The target is a helix-turn-helix domain-containing protein from Dorea.

Target sequence: MINKKAGKSCGKRKIVQISNASSELIKATIQEKHMSYRGLAKLTGMNVSVISHMCAGTQKRFNKKTIQKLESVLEISIPDISNDAEAIIKDMEEGQTI

Starting nanobody, numbered sequentially along the chain: QVQLQESGGGLVQPGGSLRLSCAASGSSFSIAEMGWYRQTPGNQRELVATIEFLDRTKYADSLKGRFTISRENAENTVYLQMNSLKPEDTAIYYCKYDNKYLKPGREVYWGQGTQVTVSS

Co-folded model of the target and the binder:
Amino acid sequence: MINKKAGKSCGKRKIVQISNASSELIKATIQEKHMSYRGLAKLTGMNVSVISHMCAGTQKRFNKKTIQKLESVLEISIPDISNDAEAIIKDMEEGQTI
Amino acid sequence: QVQLQESGGGLVQPGGSLRLSCAASGSSFSIAEMGWYRQTPGNQRELVATIEFLDRTKYADSLKGRFTISRENAENTVYLQMNSLKPEDTAIYYCKYDNKYLKPGREVYWGQGTQVTVSS
């Protein structure tokens, strides 16, 4: 009878997508703060390789909590574009030639 | 807090050139948007030029080709090169510092201004 899982499952990860401009901002901010990727990894709980792919723009989707931690550590805004179809299309066009 | 110090203004003849400088104190210069605005008596400040952290620039349409904005992150300084100056360019020129990407609290800072006078 009871219950269940009547409510939404708690703890589901939300995935956000970041733009190429955000990747460049993150990279520039790391340099401005004189941080290493390893130092940032320790502060955020991210793998160093994930930070490298994020800054290179080759990985663009991340857990929302990861991005929130990154915003807190770097003190910048990193918008989630996953719900903005125009932003996603524009970001894809700018990341692709032709 | 950020403090801005403009320099390079002065008196110049029509057709002359000036280079304005704005040195910023504080952190986050390299990811800020920097800009130059100007104001004549009785008017609101108007855009001259801006430069973003990826060095993307924007100019008032009437000034294209005569003015060039640039930045040097190692010196925390933004520049405005003004060529072919005309009497109508006479104004107080203000530096603007915009922490538009910072969280929490985007803040905008203005310099105290430097006078540019173009007279025959």

All structures and outcomes here come from computational prediction, not from experiment.

## Trial 1

The binder changes serine 28 to glutamate and tyrosine 101 to tryptophan. Ser28, in CDR1, hydrogen-bonds through its backbone to target Glu32. Tyr101, in CDR3, rests against target Leu25 and pairs backbones with target Ser77.

The pair is predicted to weaken binding, and the variant has no reliable pose. A carboxylate near Glu32 may be repelled, or tryptophan may fit poorly against Leu25.

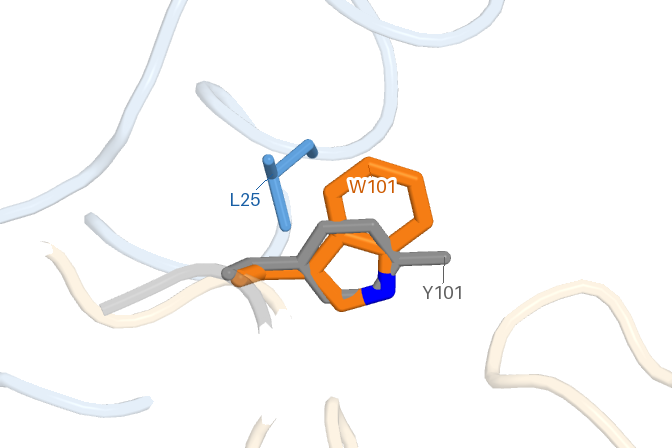
Tyrosine 101 to tryptophan beside target Leu25, with the old side chain gray, the new one orange and the target blue. Only one of the repeated predictions is pictured each time, with dashes for its possible hydrogen bonds; only those that persist from model to model count as bonds in the text.

## Trial 2

This trial changes serine 30 to threonine, phenylalanine 53 to tryptophan and tyrosine 101 to threonine. Ser30 hydrogen-bonds to target Glu32. Phe53, in CDR2, covers the target's helical Glu24, Leu25 and Ala28, and Tyr101 shares Leu25.

The predicted effect is negative. The model cannot place the variant with confidence, possibly because both rings meeting Leu25 have been replaced.

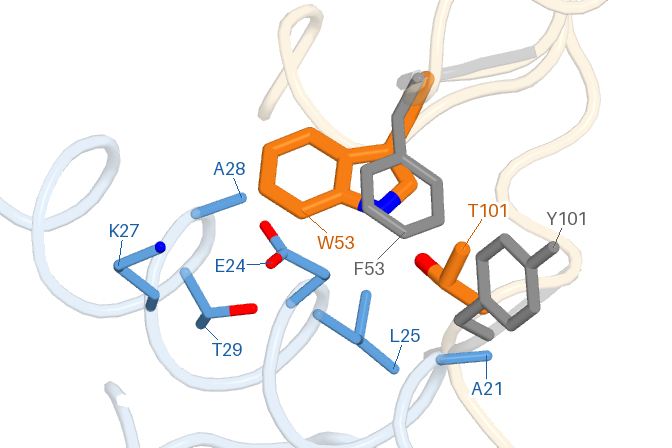
Phenylalanine 53 to tryptophan and tyrosine 101 to threonine, overlaid on the parent's pose near target Glu24, Leu25 and Ala28.

## Trial 3

The substitution is serine 27 to histidine, at a CDR1 position that only grazes target Glu32.

It is predicted to be harmless but no help, so the parent stays. His27 finds no lasting contact, suggesting that this position lies outside the working interface.

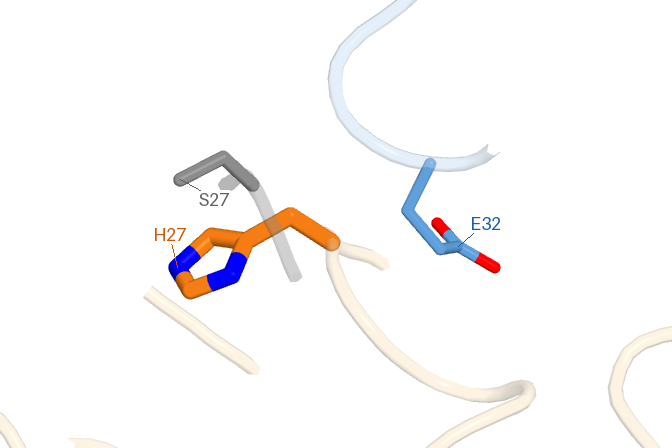
Serine 27 to histidine near target Glu32.

## Trial 4

In CDR3, the binder changes proline 104 to serine. Pro104 has no consistent contact with the target.

This is predicted to boost binding greatly, and the variant becomes the parent. Ser104 also stays clear of the target, but its neighbor Lys103 trades a salt bridge with target Glu71 for packing against Glu71 and Glu75. Removing proline's backbone constraint may let the loop settle better.

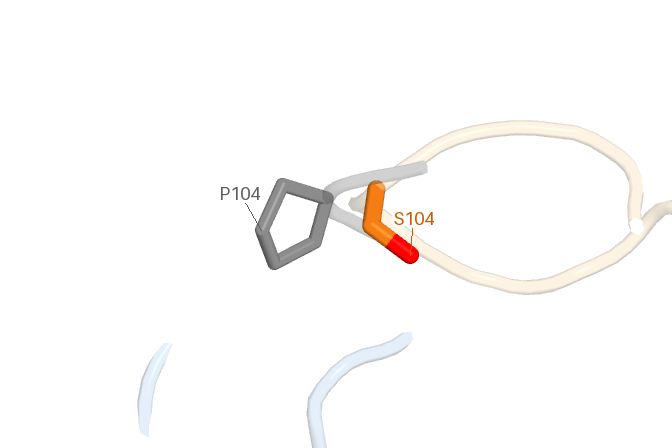
Proline 104 to serine, with no target residue close enough to draw.

## Trial 5

The substitution is lysine 100 to glutamate. Lys100, in CDR3, holds no persistent contact with the target.

By the model, the variant is far less likely to bind, and its pose is uncertain. Direct contacts do not explain this, but the target's site is rich in acidic residues and may repel the reversed charge.

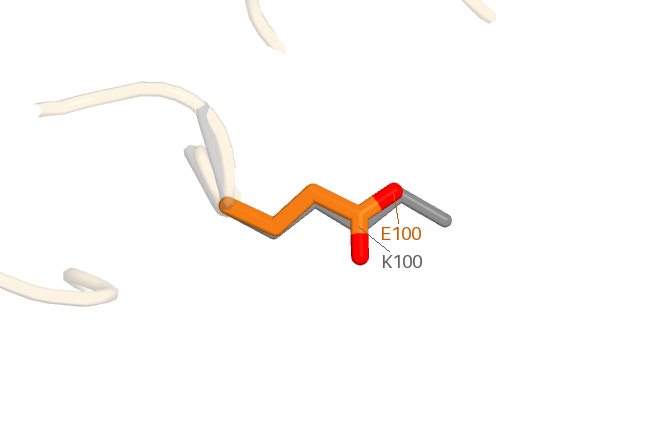
Lysine 100 to glutamate, with no target residue within drawing range.

## Trial 6

The binder changes lysine 103 to aspartate. Lys103 lies against target Glu71, Glu75 and Ile76, and forms a backbone hydrogen bond with Glu75.

The predicted effect is strongly negative, with no dependable pose. Aspartate probably lacks the reach for this packing and brings negative charge toward the glutamates.

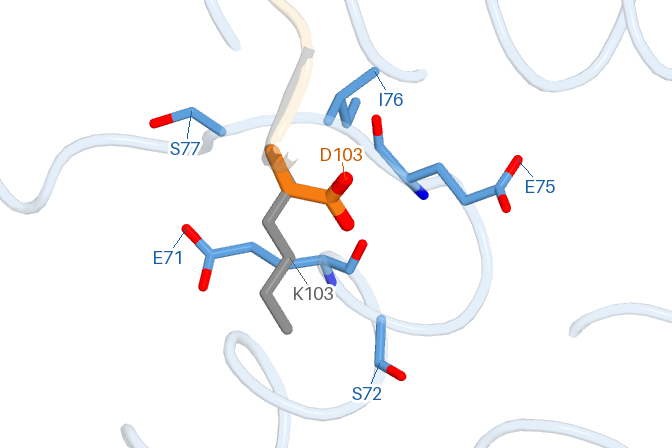
Lysine 103 to aspartate, overlaid on the parent's pose near target Glu71, Glu75 and Ile76.

## Trial 7

This trial changes serine 30 to glycine, tyrosine 101 to isoleucine and lysine 103 to proline. Ser30 hydrogen-bonds to target Glu32, while Tyr101 and Lys103 pair backbones with target Ser77 and Glu75.

Together they are predicted to diminish binding sharply, and no trustworthy pose emerges. Proline, which has no amide hydrogen, could disrupt the backbone pairing, though the lost hydroxyl and aromatic ring may also matter.

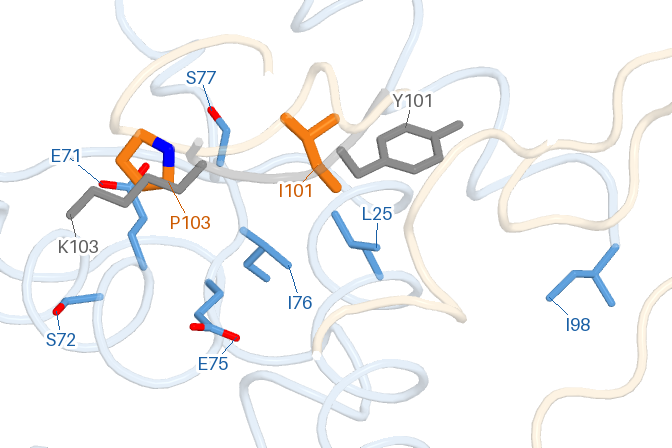
Lysine 103 to proline and tyrosine 101 to isoleucine near target Leu25, Glu75 and Ser77.

## Trial 8

The substitutions are serine 30 to threonine, glutamate 33 to asparagine and lysine 58 to asparagine. Ser30 hydrogen-bonds to target Glu32; Glu33 in CDR1 and Lys58 in CDR2 make no regular contact.

The set is predicted to strengthen binding and is carried forward. Thr30 keeps the hydrogen bonds and adds packing against Glu32, while neither asparagine engages the target. The added methyl or the removal of an acid could help, but neither is tested alone.

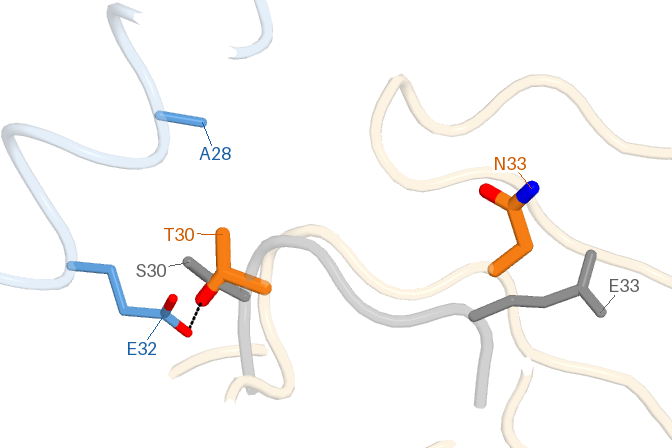
Serine 30 to threonine and glutamate 33 to asparagine near target Ala28 and Glu32.

## Trial 9

The binder changes phenylalanine 53 to valine, tyrosine 101 to leucine and leucine 102 to glutamine. Both rings touch target Leu25, Phe53 also meets Glu24, and Leu102 skims the target loop from Glu75 to Ser77.

The combination is predicted to be very harmful, leaving the pose unresolved. Smaller aliphatic side chains may cover Leu25 poorly, although the glutamine cannot be ruled out.

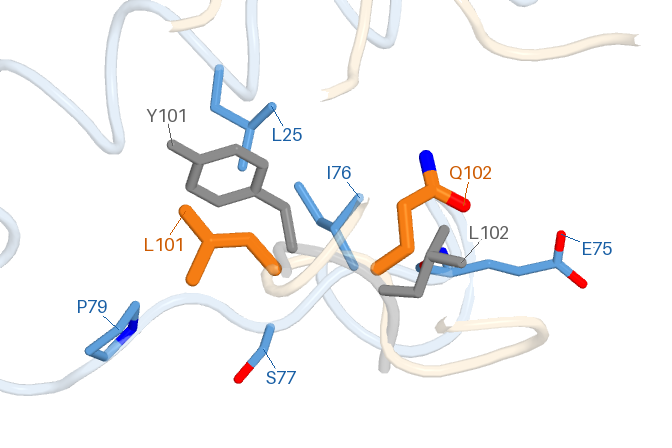
Tyrosine 101 to leucine and leucine 102 to glutamine near target Leu25, Ile76 and Ser77.

## Trial 10

The only substitution is tyrosine 101 to asparagine, at the residue bridging target Leu25 and Ser77.

Binding is predicted to weaken. Asn101 keeps both contacts, but binder Thr30 stops packing against target Glu32, and binder Arg56 approaches the like-charged target Lys90. Tyrosine's broad ring likely suits the leucine better than a small amide does.

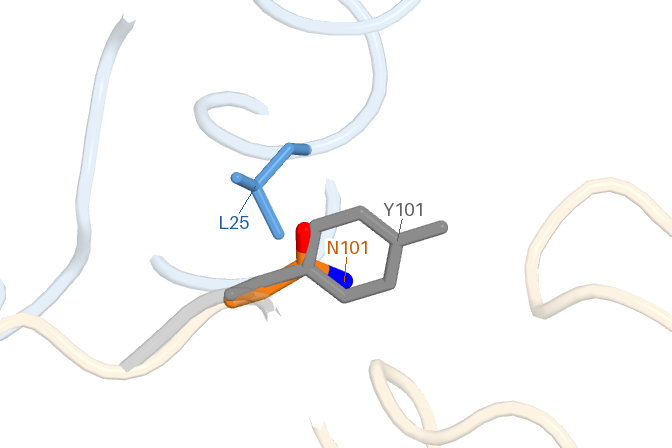
Tyrosine 101 to asparagine beside target Leu25.

## Trial 11

In CDR2, the binder changes glutamate 52 to asparagine. Glu52 has no stable contact with the target.

The predicted effect is positive, making this the parent. The pose shifts, and Asn52 hydrogen-bonds to the backbone of target Met92 and Glu93 and touches Gly95. Binder Thr30, Thr50 and Phe53 gain packing with target Ala28, Gln96 and Met92, respectively. A neutral amide can donate hydrogen bonds where a carboxylate cannot, which probably lets CDR2 approach this acidic stretch.

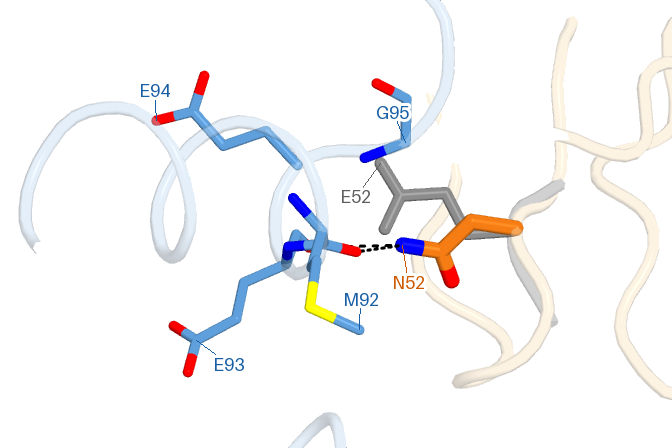
Glutamate 52 to asparagine near target Met92, Glu93 and Gly95, with the old binder overlaid on the new pose.

## Trial 12

This trial changes phenylalanine 53 to glycine, leucine 54 to phenylalanine and lysine 96 to tryptophan. Phe53 contacts target Glu24, Leu25 and Met92, and Leu54 contacts Glu24 and Glu93. Lys96, in CDR3, brushes target Gln96 and Ile98.

The model makes this variant much less likely to bind. The pose moves, Gly53 and Trp96 hold no contacts, and Phe54 now meets target Glu24 and Leu25. Several packing and hydrogen-bond contacts disappear elsewhere. A ring at 54 apparently cannot replace the one at 53, though Trp96 may share the blame.

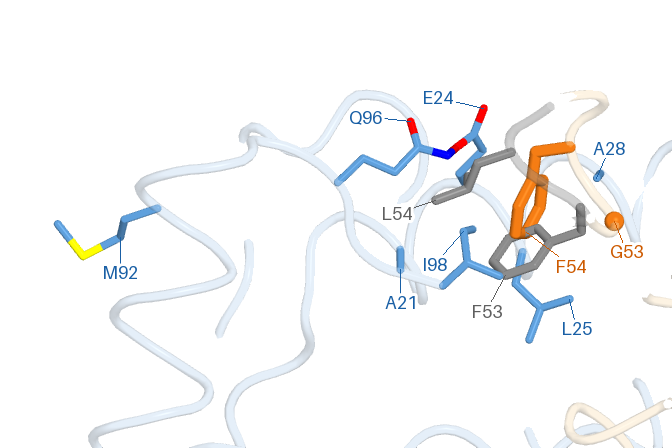
Leucine 54 to phenylalanine and phenylalanine 53 to glycine near target Glu24, Leu25 and Met92.

## Trial 13

The substitutions are serine 28 to glycine, threonine 30 to serine and tyrosine 101 to arginine. Ser28 and Thr30 hydrogen-bond to target Glu32, and Thr30 touches Ala28. Tyr101 contacts target Leu25, Met92 and Ser77.

The predicted effect is strongly negative. Arg101 keeps Leu25 and Ser77 and reaches target Ser22 and Pro79, but loses Met92, as does binder Asn52. Ser30 no longer touches Ala28. The new polar contacts seem not to repay the lost packing, though no substitution is isolated.

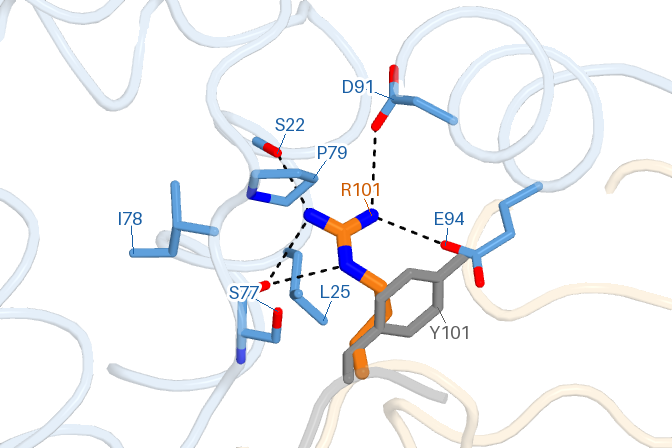
Tyrosine 101 to arginine near target Ser22, Leu25, Ser77 and Pro79.

## Trial 14

The binder changes threonine 30 to asparagine and asparagine 58 to lysine, the starting residue there. Thr30 contacts target Ala28 and Glu32, while Asn58 just reaches target Gln96.

The pair is predicted to be helpful and is kept. Asn30 hydrogen-bonds to Ala28's backbone, and Lys58 lies against Gln96. Binder Tyr37 and Thr50 gain hydrogen bonds to target Ile98 and Gln96, although Ser28 and Asn52 lose theirs to Glu32 and Met92. Either substitution may help, through the amide's bond to the helix or lysine's longer reach.

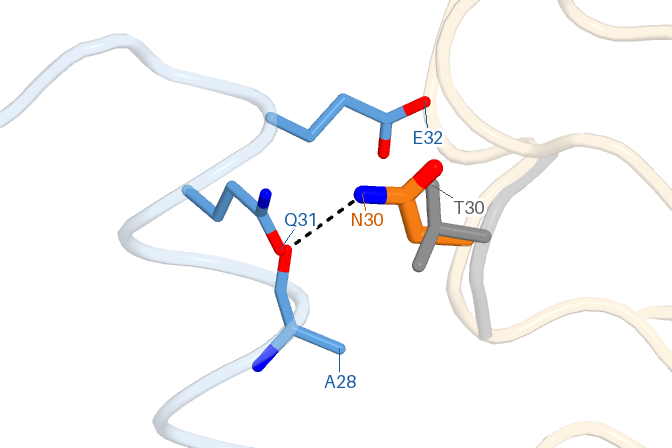
Threonine 30 to asparagine near target Ala28, Gln31 and Glu32.

## Trial 15

This trial changes lysine 58 to asparagine, tyrosine 101 to asparagine and lysine 103 to alanine. On the target, Lys58 touches Gln96, Tyr101 touches Leu25 and Met92, and Lys103 touches Ser72, Glu75 and Ile76.

Predicted binding diminishes greatly. The pose shifts and the CDR3 backbone pairing survives, but the shorter side chains lose target Gln96, Met92 and Ser72, and CDR1 loosens. Asn101 was unfavorable alone, and removing two positive charges may add to the cost.

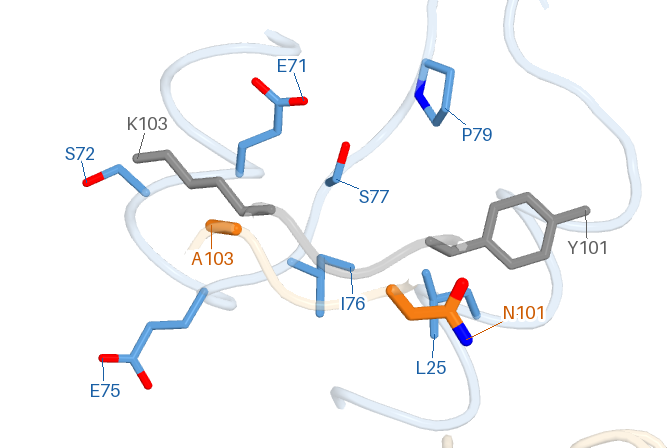
Lysine 103 to alanine and tyrosine 101 to asparagine near target Leu25, Ser72, Glu75 and Ile76.

## Trial 16

The substitutions are asparagine 33 to phenylalanine, phenylalanine 53 to leucine and tyrosine 101 to threonine. Asn33 lightly touches target Gly95 to Thr97, while Phe53 and Tyr101 both meet target Leu25 and Met92.

They are predicted to weaken binding severely, and the model settles on no clear pose. Losing both rings may uncover the hydrophobic patch, or Phe33 may crowd the target's tail.

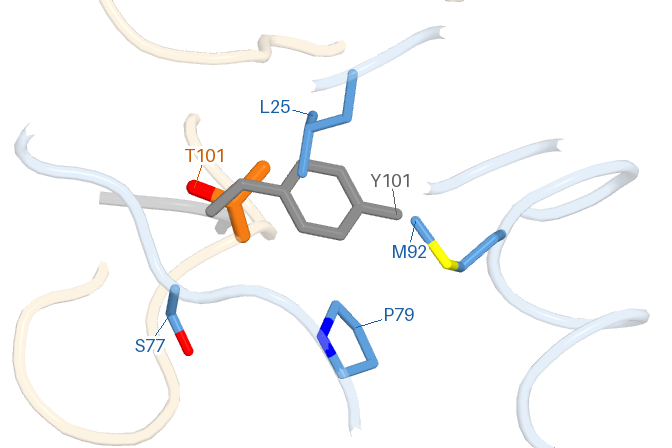
Tyrosine 101 to threonine, overlaid on the parent's pose near target Leu25, Ser77 and Met92.

## The resulting design

The best design comes from trial 14 and carries Asn30, Asn33, Asn52 and Ser104. It has a confidently modelled interface and is predicted to bind far better than the starting nanobody.

Final sequence: QVQLQESGGGLVQPGGSLRLSCAASGSSFNIANMGWYRQTPGNQRELVATINFLDRTKYADSLKGRFTISRENAENTVYLQMNSLKPEDTAIYYCKYDNKYLKSGREVYWGQGTQVTVSS

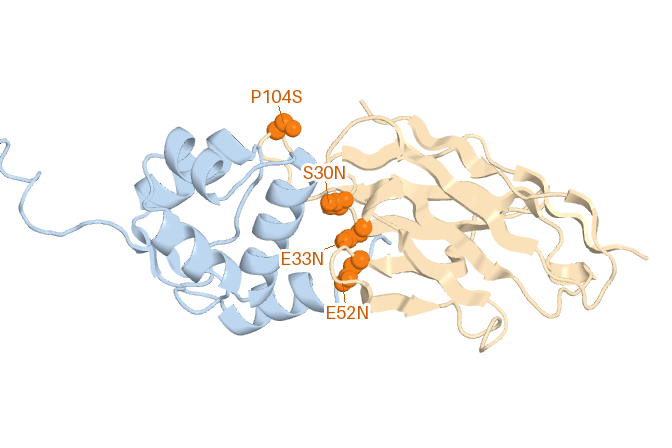
The final complex, with the target pale blue, the binder pale orange and side chains that differ from the start as orange spheres.

## What the target wants

The predictions favor binder Phe53 and Tyr101 over the target's Leu25 and Met92, with Ile31 and Leu54 alongside. Every variant replacing either ring fares worse, although only Tyr101 is replaced alone.

Around this patch, they favor small polar side chains: Asn30 against target Ala28 and Glu32, and Asn52 against the backbone of target Glu93 and Gly95. The target's tail, Gln96 to Ile98, is held by binder Tyr37, Thr50, Lys58, Lys96 and Asp98, along with the CDR2 backbone.

In CDR3, they favor backbone pairing with target Glu75 and Ser77, serine over proline at 104, and lysines at 100 and 103. Lys100 ultimately forms a salt bridge with target Asp91. The predictions argue against acidic residues at binder positions 52, 100 and 103, and against giving up the aromatic packing for extra polar contacts.